The starting design is an antibody Fv that sits against a DUF211 domain-containing protein from the TACK group, with loops from both of its chains spread over the target's loops and the neighboring helices and strands. All structures here are modeled, so every effect on binding is a prediction and not a measurement.

Target sequence: MSSRKPSIKRILLDVLKPREIPTIEISKKICEIDGISNVTVVVTEVDARTETLKVTIRGEDICYEKVASTLQEGGCVVRSVDEVEVGMQ

Starting design: VH: EVQLVQSGAEVKKPGSSVKVSCKASGGTFSNYRFSWVRQAPGQGLEWMGVIYPGNGSTNYAQKFQGRVTITADESTSTAYMELSSLRSEDTAVYYCARDPYLGSEDLTVYWGQGTLVTVSS VL: NFMLTQPHSVSESPGKTVTISCTRSSGNIEDYYVQWYQQRPGSAPTTVIYDNSERASGVPDRFSGSIDSSSNSASLTISGLKTEDEADYYCQSSGFWNNPNVFGGGTKLTVL

The predicted pose of the binder on its target:
């Protein structure tokens, strides 16, 4: 019965990142979370203190709350969830 | 004008706790992050931890994990550092430092004047 | 994690040029920003250089910062040395995730 539950397969996030943390570090850190298989990060704006990112996260049964808390621990701000792909497991 | 004003010197006994404040002026408090850095006599700078007031996150150096608590009060523009279970080797000058984090025009790191904490029996 | 290694001390005569190095032990130094702080005895640190090479307000142009990818290091260069430049100098850079403030061990500059 549990194998028929909806699960998040992909999320697109709009994220503000502190300037001193490399995009590669953020990508790797998110990818370490259980259920995540791929992370793609695109820098869309650069300003003196921050970068704006589009973060695409792919996997099985992605836990948004864990992704958000991990980003917050790094000093990032999730401004919005721009896309979500949900499928049956 | 940017100013970081710290609370005054303290003398503490081993096993007690100390809480140091750092009142920040100049700029929007939540656009910055605040680090606590200490310096034992004759020694270099040692990072203790950081708070991001905009989202409330904290990160601590492993050496201080479990003994340090960093907090912030946006309404008073004040960051705090509390260190517990004090030992004689915790005798140091404790600094707060503010650096840009979000949308700030000034990229300079500013330092408080330092707070001497002496731990002696 | 990683270290930033500085020489313990450097000395040079007034009017001459000194360079203080700061070598990063892991991660590419070019992927992070380097700050340089000056600390005179009994005083709080003050920023001399931020973002690898930018001088803080009020810092004379005889102070300069640079990075070198091949040696994975940053440098603070002080030309036209004055006796007032005698101080401790610290480099600082970001660490990996959750560690935004890693300091070098500090360099005592003596102007002889």
């Amino acid at each position: 019965m549990s194998s028929r539950k909806p699960s998040i397969k992909r999320i697109l996030l709009d994220v503000l990142k502190p300037r001193e943390i490399p995009t590669i570090e953020i990508s790797k850190k998110i990818c370490e979370i259980d259920g995540i298989s791929n992370v793609t990060v695109v820098v869309t704006e650069v300003d003196a203190r921050t970068e704006t990112l589009k973060v695409t996260i792919r996997g099985e049964d992605i836990c948004y709350e864990k992704v958000a808390s991990t980003l917050q621990e790094g000093g990032c701000v999730v401004r919005s969830v721009d896309e979500v792909e949900v499928g049956m497991q | 004008e940017v100013q970081l004003v710290q609370s005054g010197a303290e003398v503490k006994k081993p096993g007690s706790s100390v809480k140091v404040s750092c009142k920040a002026s100049g700029g929007t408090f939540s656009n910055y992050r605040f680090s606590w850095v200490r310096q034992a006599p004759g020694q270099g700078l040692e990072w203790m931890g950081v708070i991001y007031p905009g989202n409330g996150s904290t990160n601590y150096a492993q050496k201080f994990q479990g003994r340090v608590t960093i907090t912030a009060d946006e309404s008073t523009s004040t960051a705090y550092m509390e260190l517990s279970s004090l030992r004689s080797e915790d005798t140091a000058v404790y600094y707060c430092a503010r650096d840009p984090y979000l949308g700030s025009e000034d990229l300079t790191v500013y330092w408080g004047q330092g707070t001497l904490v002496t731990v002696s029996s | 994690n990683f270290m930033l290694t500085q020489p313990h001390s450097v000395s040079e005569s007034p009017g001459k040029t000194v360079t203080i190095s700061c070598t990063r032990s892991s991660g590419n130094i070019e992927d992070y920003y380097v700050q340089w702080y000056q600390q005179r005895p009994g005083s709080a640190p003050t920023t001399v250089i931020y973002d690898n090479s930018e001088r803080a307000s009020g810092v004379p142009d005889r102070f300069s910062g640079s990075i070198d990818s091949s040696s994975n290091s940053a440098s603070l260069t002080i030309s036209g040395l004055k006796t007032e430049d005698e101080a401790d100098y610290y480099c600082q850079s970001s660490g990996f995730w959750n560690n935004p403030n890693v300091f070098g061990g500090g360099t005592k500059l003596t102007v002889l």

Binder residues carry H: or L: for the heavy or light chain, and target residues have no prefix. Numbering is sequential along each chain.

In the starting pose, H:R33 forms a salt bridge with E20, and L:D51 forms one with R19. CDR-H2 hydrogen bonds to the backbone of Q72, E73 and C76, while CDR-H3 reaches across L16, P18, R49, T50 and G75. From CDR-L3, L:W97 nestles against a largely helical patch that includes I26, K29 and T70. Each candidate is compared with the parent sequence, meaning the best design up to that point.

The first candidate combines H:R33Y in CDR-H1 with H:Y101F in CDR-H3, and predicted binding is far weaker. Tyrosine cannot replace the arginine's charge pairing with E20. H:Y101 lies against P18 and G75 and hydrogen bonds to the G75 backbone, and phenylalanine keeps its ring but lacks its hydroxyl. No reliable pose emerges, and either loss could be responsible.

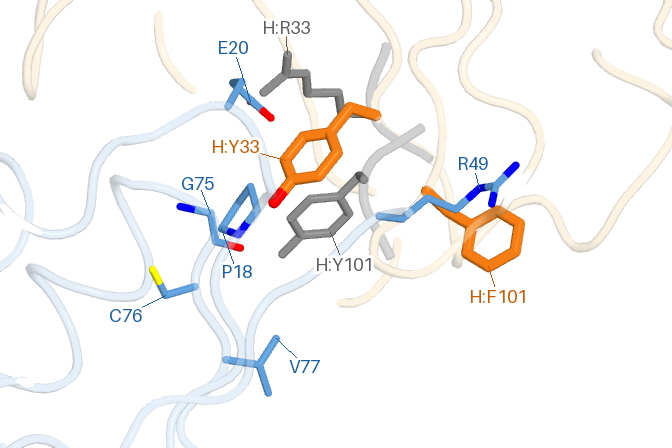
H:R33Y and H:Y101F are overlaid on the parent pose near P18, E20 and G75, with old side chains in gray, new ones in orange and target residues in blue. In every panel, a dashed line is a polar contact in that particular model; the description keeps to bonds found in a majority of the models.

Pairing H:E105Y in CDR-H3 with L:Y33R in CDR-L1 is predicted to weaken binding. H:E105 only grazes R49, whereas L:Y33 rests on R19 and E20. An arginine there gives up the flat ring and may put positive charge near R19. That is a plausible cost, but the candidate's placement is uncertain and the mutations are not tested apart.

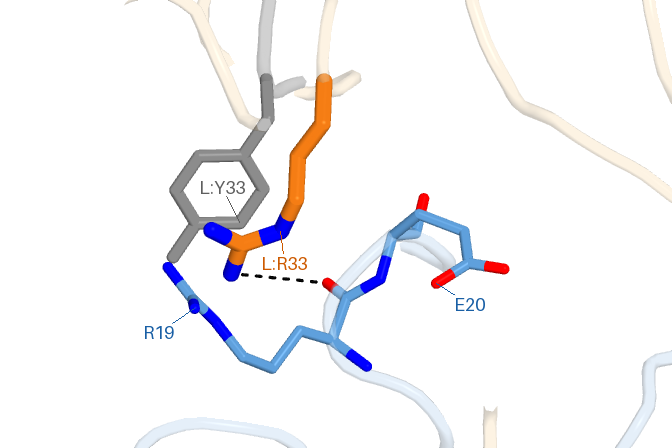
L:Y33R is shown beside target residues R19 and E20.

With H:N31K in CDR-H1 and L:W97F in CDR-L3, the design scores below the parent sequence. H:N31 has no lasting contact with the target, but L:W97 touches I21, I26, K29, T70, L71 and G74. Phenylalanine's smaller ring probably covers less of that patch, although there is no dependable pose to confirm this and the lysine may contribute.

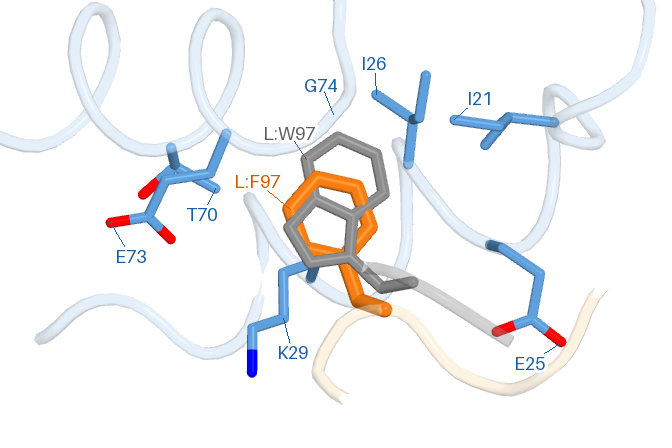
L:W97F appears among target residues including I21, I26, K29 and T70.

H:Y101L and H:G103A, both in CDR-H3, give weaker predicted binding. Leucine offers neither an aromatic face for P18 and G75 nor a side chain that can hydrogen bond. Alanine adds a methyl group where glycine only brushes R49 and T50. The model cannot place this candidate with confidence, so blaming the lost tyrosine remains an inference.

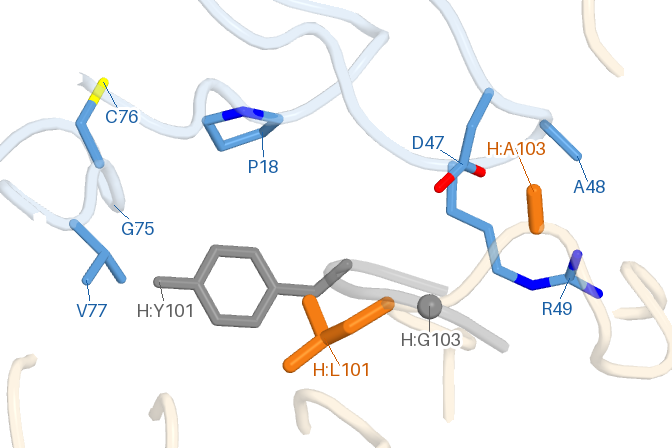
H:Y101L and H:G103A are laid onto the parent pose, with P18, R49 and G75 nearby.

L:W97Q, made alone, is predicted to weaken binding greatly. A flexible, polar amide replaces the broad indole that lies against I21, I26 and their neighbors, and the complex no longer settles into a clear arrangement. Here the effect belongs to a single position, and it suggests that this patch needs a large, mostly nonpolar partner.

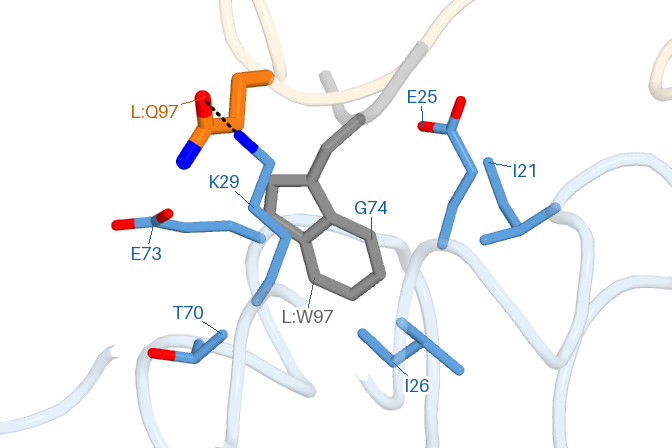
L:W97Q is drawn with I21, I26, K29, T70 and nearby target residues.

H:N55L, made alone in CDR-H2, is predicted to strengthen binding. The asparagine's hydrogen bond to the C76 backbone gives way to leucine packing against G75, and elsewhere H:L107 gains a backbone hydrogen bond to R49. A polar side chain has to shed water before it can bond to a partner, so nonpolar contact may be the better bargain here. H:N55L joins the parent sequence.

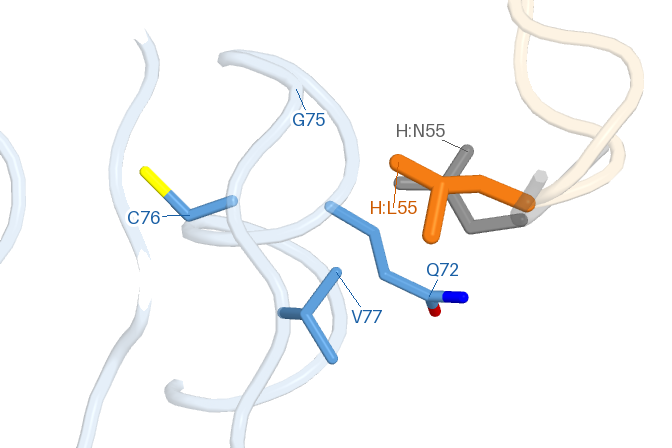
H:N55L sits alongside target residues Q72, G75, C76 and V77.

Adding H:G103A in CDR-H3 and L:S94H in CDR-L3 gives a candidate that scores above the parent sequence. The serine touches only E20, while the larger histidine reaches I21 as well. The alanine makes glancing contact with R49, where the glycine in this parent has no steady contact, and L:N98 now meets E73. The histidine's reach is an appealing explanation, though neither mutation is isolated. Both are carried forward.

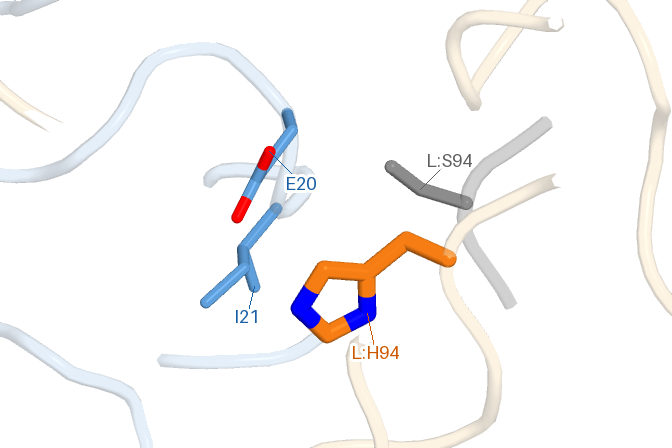
L:S94H is shown next to target residues E20 and I21.

Predicted binding is much weaker with H:N59K in CDR-H2 and H:L107Y in CDR-H3. Lysine loses the asparagine's hydrogen bond to the E73 backbone and hardly touches that residue, despite their opposite charges. Tyrosine still leans on R49, but the backbone hydrogen bond from H:107 is gone. Contacts also disappear between H:L55 and V77, H:L102 and T50, and L:H94 and I21, suggesting a wider loosening of the fit.

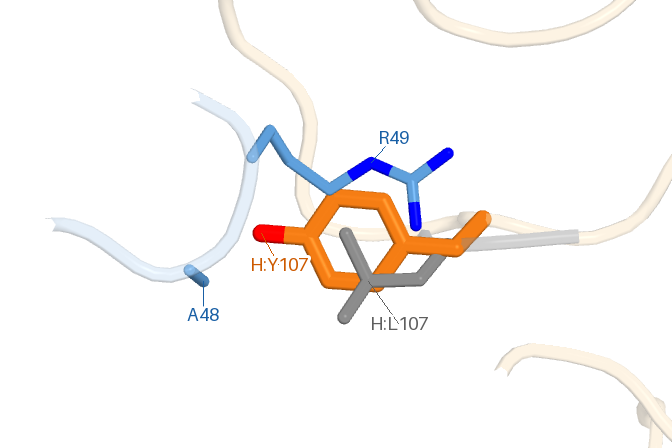
H:L107Y appears beside target residues A48 and R49.

The next candidate couples the reversion H:L55N with H:L107Y and scores far below the parent sequence. By now H:L55 lies against Q72, G75 and V77, whereas the restored asparagine only skims Q72 and C76. Tyrosine again lacks the backbone hydrogen bond to R49, and L:N98 loses contact with E73. The earlier result at H:55 and the repeated loss of that bond suggest both mutations carry a cost.

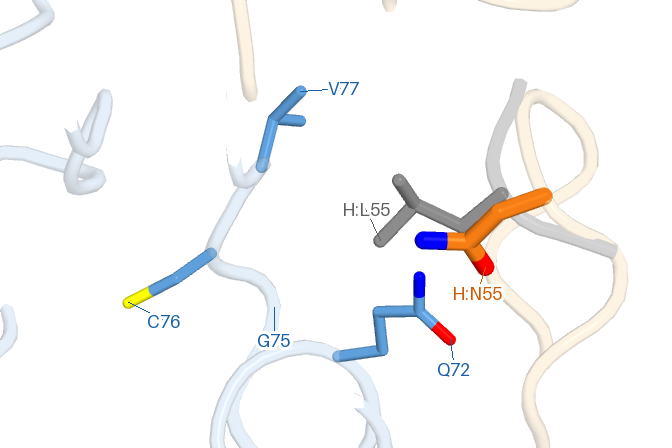
H:L55N is drawn against target residues Q72, G75, C76 and V77.

H:R33L together with H:P100L in CDR-H3 is predicted to weaken binding sharply. The first removes the salt bridge to E20. The second replaces a proline that rests on R49 and may help hold the loop in shape. With no trustworthy pose the two are hard to separate, but this is another poor result for a design lacking H:R33.

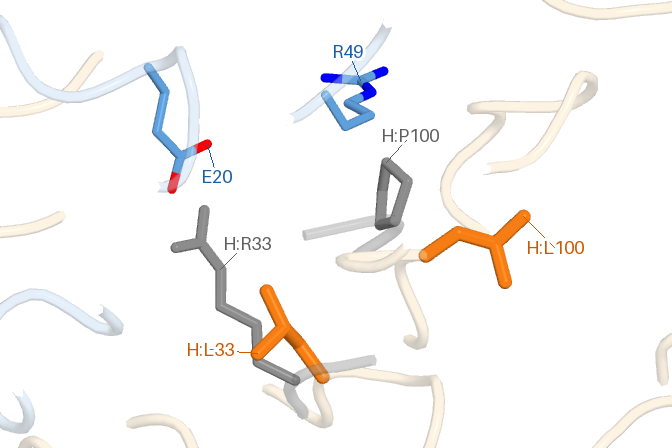
H:R33L and H:P100L are superimposed on the parent pose near E20 and R49.

With H:D99R alone in CDR-H3, predicted binding is far weaker. The aspartate has no consistent target contact in the parent and the candidate has no clear pose, so contacts do not explain the result. Perhaps a longer side chain of opposite charge disturbs the loop or its surroundings within the antibody.

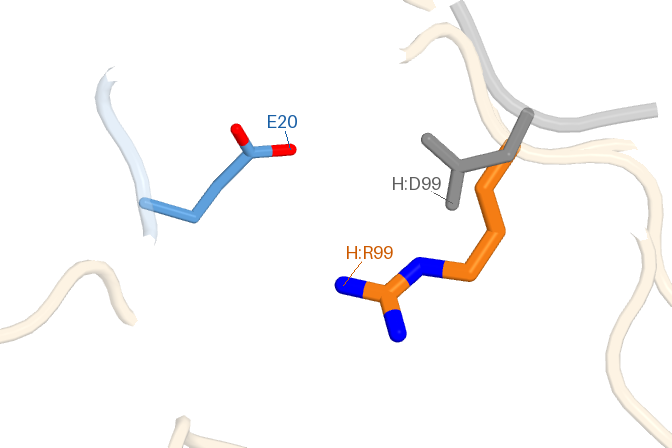
H:D99R is shown with target residue E20.

A candidate carrying H:Y52W in CDR-H2 and H:L107E scores far below the parent sequence. H:Y52 lies against G75, where the lack of a side chain allows a close approach, and a bulkier indole may not fit. Glutamate replaces the leucine that packs against R49 with a charged group. The binding arrangement is uncertain, so this pair alone cannot tell us which change matters.

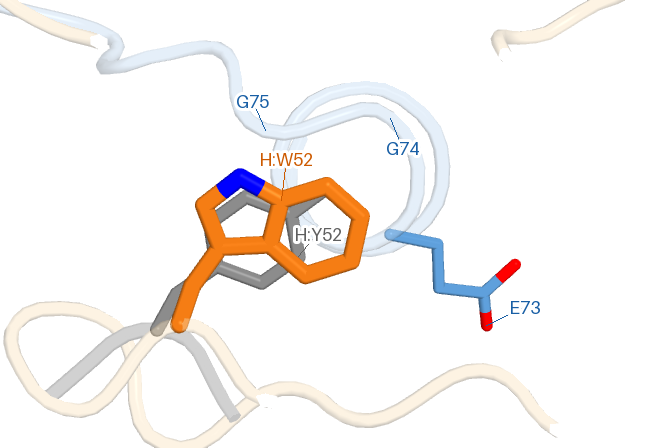
H:Y52W appears by target residues E73, G74 and G75.

Combining H:Y52F with L:Y32R in CDR-L1 makes predicted binding much weaker. Phenylalanine removes only a hydroxyl from the ring that meets G75. Arginine is the bigger chemical change, replacing a tyrosine that rests on P22 and hydrogen bonds to E25. It could in principle pair with E25, but no convincing pose supports that, and either mutation may be at fault.

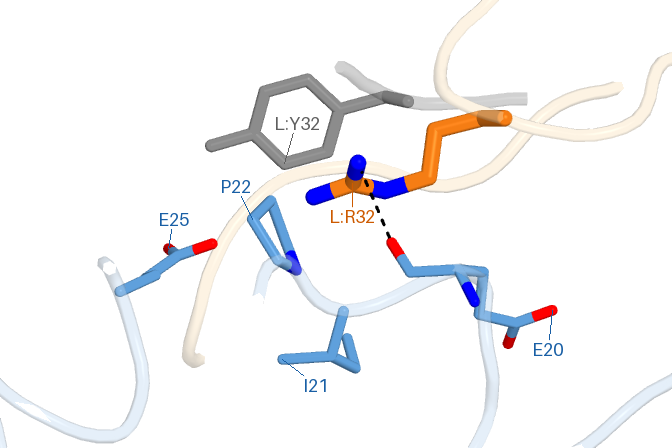
L:Y32R is drawn with target residues E20, I21, P22 and E25.

H:L102K and H:L107D, both in CDR-H3, are predicted to weaken binding greatly. Lysine leaves the leucine's contacts with L16 and T50 and only brushes D47 and A48. Aspartate keeps the backbone hydrogen bond to R49 but not the packing. The binder shifts, so that H:D99 forms a salt bridge with R49 and H:Y101 engages T50, while H:Y52 and H:L55 lose G75 and H:N59 loses its bond to E73. The new contacts apparently cannot make up for what H:L102 and CDR-H2 give up.

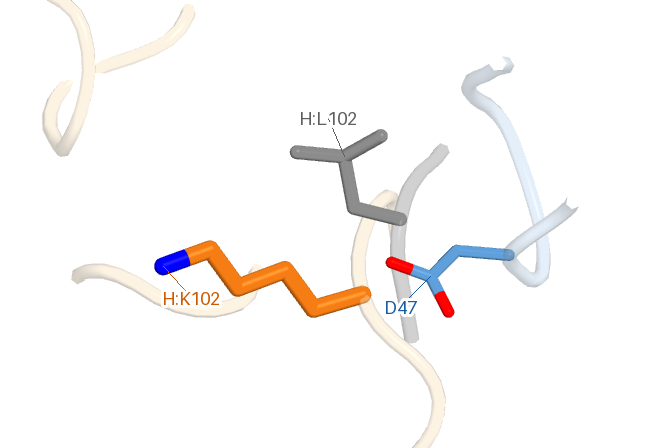
H:L102K is shown near target residue D47, with the parent binder laid onto the new pose.

H:L102Y with L:W97F scores far below the parent sequence. One mutation puts a bulky ring where leucine meets L16 and T50. The other shrinks the tryptophan, which in this parent also touches E73 and makes a backbone hydrogen bond to E25. No reliable pose results, and crowding at one site or poor coverage at the other could account for it.

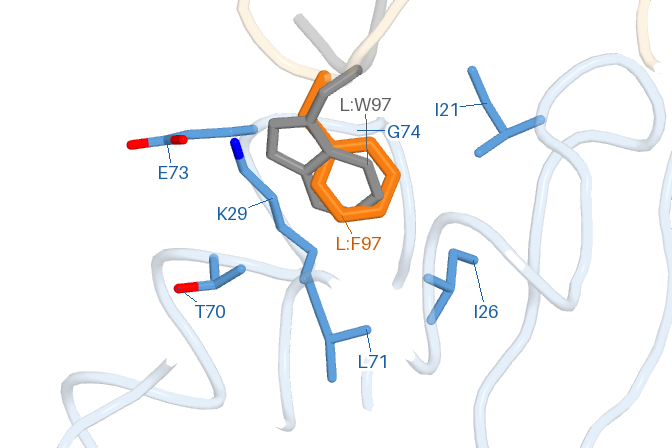
L:W97F appears with target residues including I21, I26, K29, T70 and L71.

With H:L107E in CDR-H3 and L:D31I in CDR-L1, predicted binding is stronger. The aspartate only grazes E20 and P22, whereas isoleucine packs against the P22 ring and removes a negative charge near E20. Glutamate keeps the backbone hydrogen bond to R49 but loses the leucine's packing, with no salt bridge appearing in its place. L:W97 also loses L71, and L:N98 loses E73. A better match around P22 may outweigh those losses, though neither mutation is tested alone. Both enter the parent sequence, and the tolerance of H:L107E here casts suspicion on its earlier partner, H:Y52W.

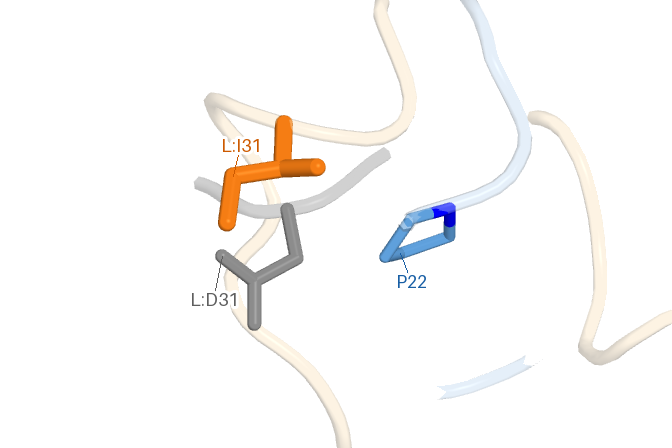
L:D31I is shown beside target residue P22.

H:L102Y on its own is predicted to weaken binding severely. The leucine in this parent rests against T50, and with tyrosine the model finds no dependable placement. Taken with the lysine candidate, this suggests that the site suits a compact nonpolar side chain better than a large ring or a charge.

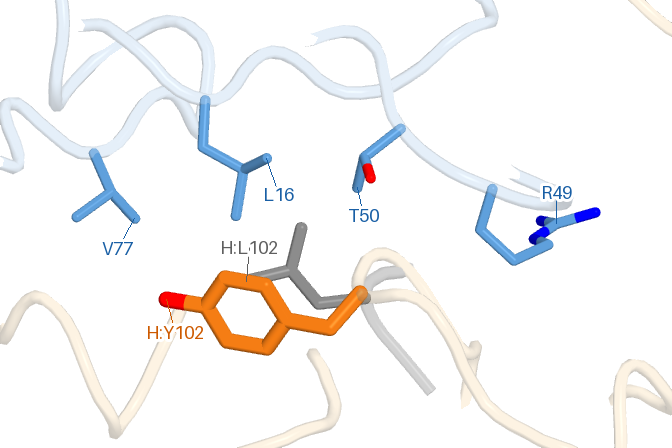
H:L102Y is drawn among target residues L16, R49, T50 and V77.

The best design overall carries H:N55L, H:G103A, H:L107E, L:D31I and L:S94H. It scores far above the starting design, and its interface is predicted with moderate confidence.

Final design: VH: EVQLVQSGAEVKKPGSSVKVSCKASGGTFSNYRFSWVRQAPGQGLEWMGVIYPGLGSTNYAQKFQGRVTITADESTSTAYMELSSLRSEDTAVYYCARDPYLASEDETVYWGQGTLVTVSS VL: NFMLTQPHSVSESPGKTVTISCTRSSGNIEIYYVQWYQQRPGSAPTTVIYDNSERASGVPDRFSGSIDSSSNSASLTISGLKTEDEADYYCQSHGFWNNPNVFGGGTKLTVL

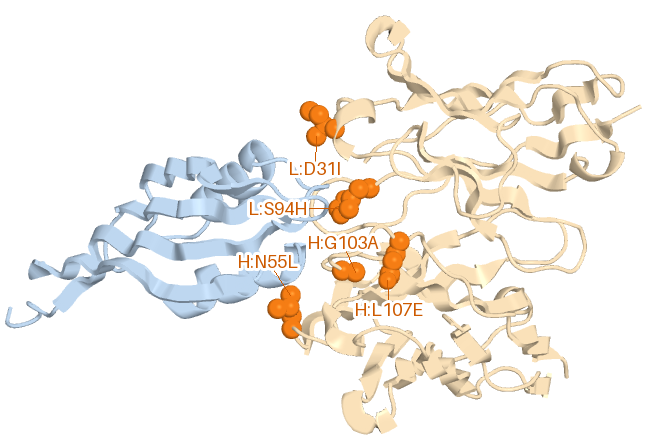
The whole final complex is shown with the target in pale blue, the binder in pale orange and the side chains that differ from the start as orange spheres.

Against this target, the predictions favor a broad tryptophan at L:97 for the patch around I21, I26 and T70, a leucine at H:55 for Q72 and G75, and another leucine at H:102 for T50. Single mutations support each of these. They also favor keeping H:D99 over arginine, even though the aspartate ends up near the like-charged E20.

Paired mutations give softer support for the positive H:R33 opposite E20, tyrosines at H:52 and H:101 against G75, tyrosines at L:32 and L:33 along the stretch from R19 to E25, and H:N59 bonding to the E73 backbone. The best model also places isoleucine at L:31 against P22 and histidine at L:94 against E20 and I21, while H:107 keeps its backbone hydrogen bond to R49. The changes to avoid, by these predictions, are shrinking L:W97, stripping the charge from H:R33, putting a ring or a charge at H:102, and adding aromatic bulk at H:52 or H:107.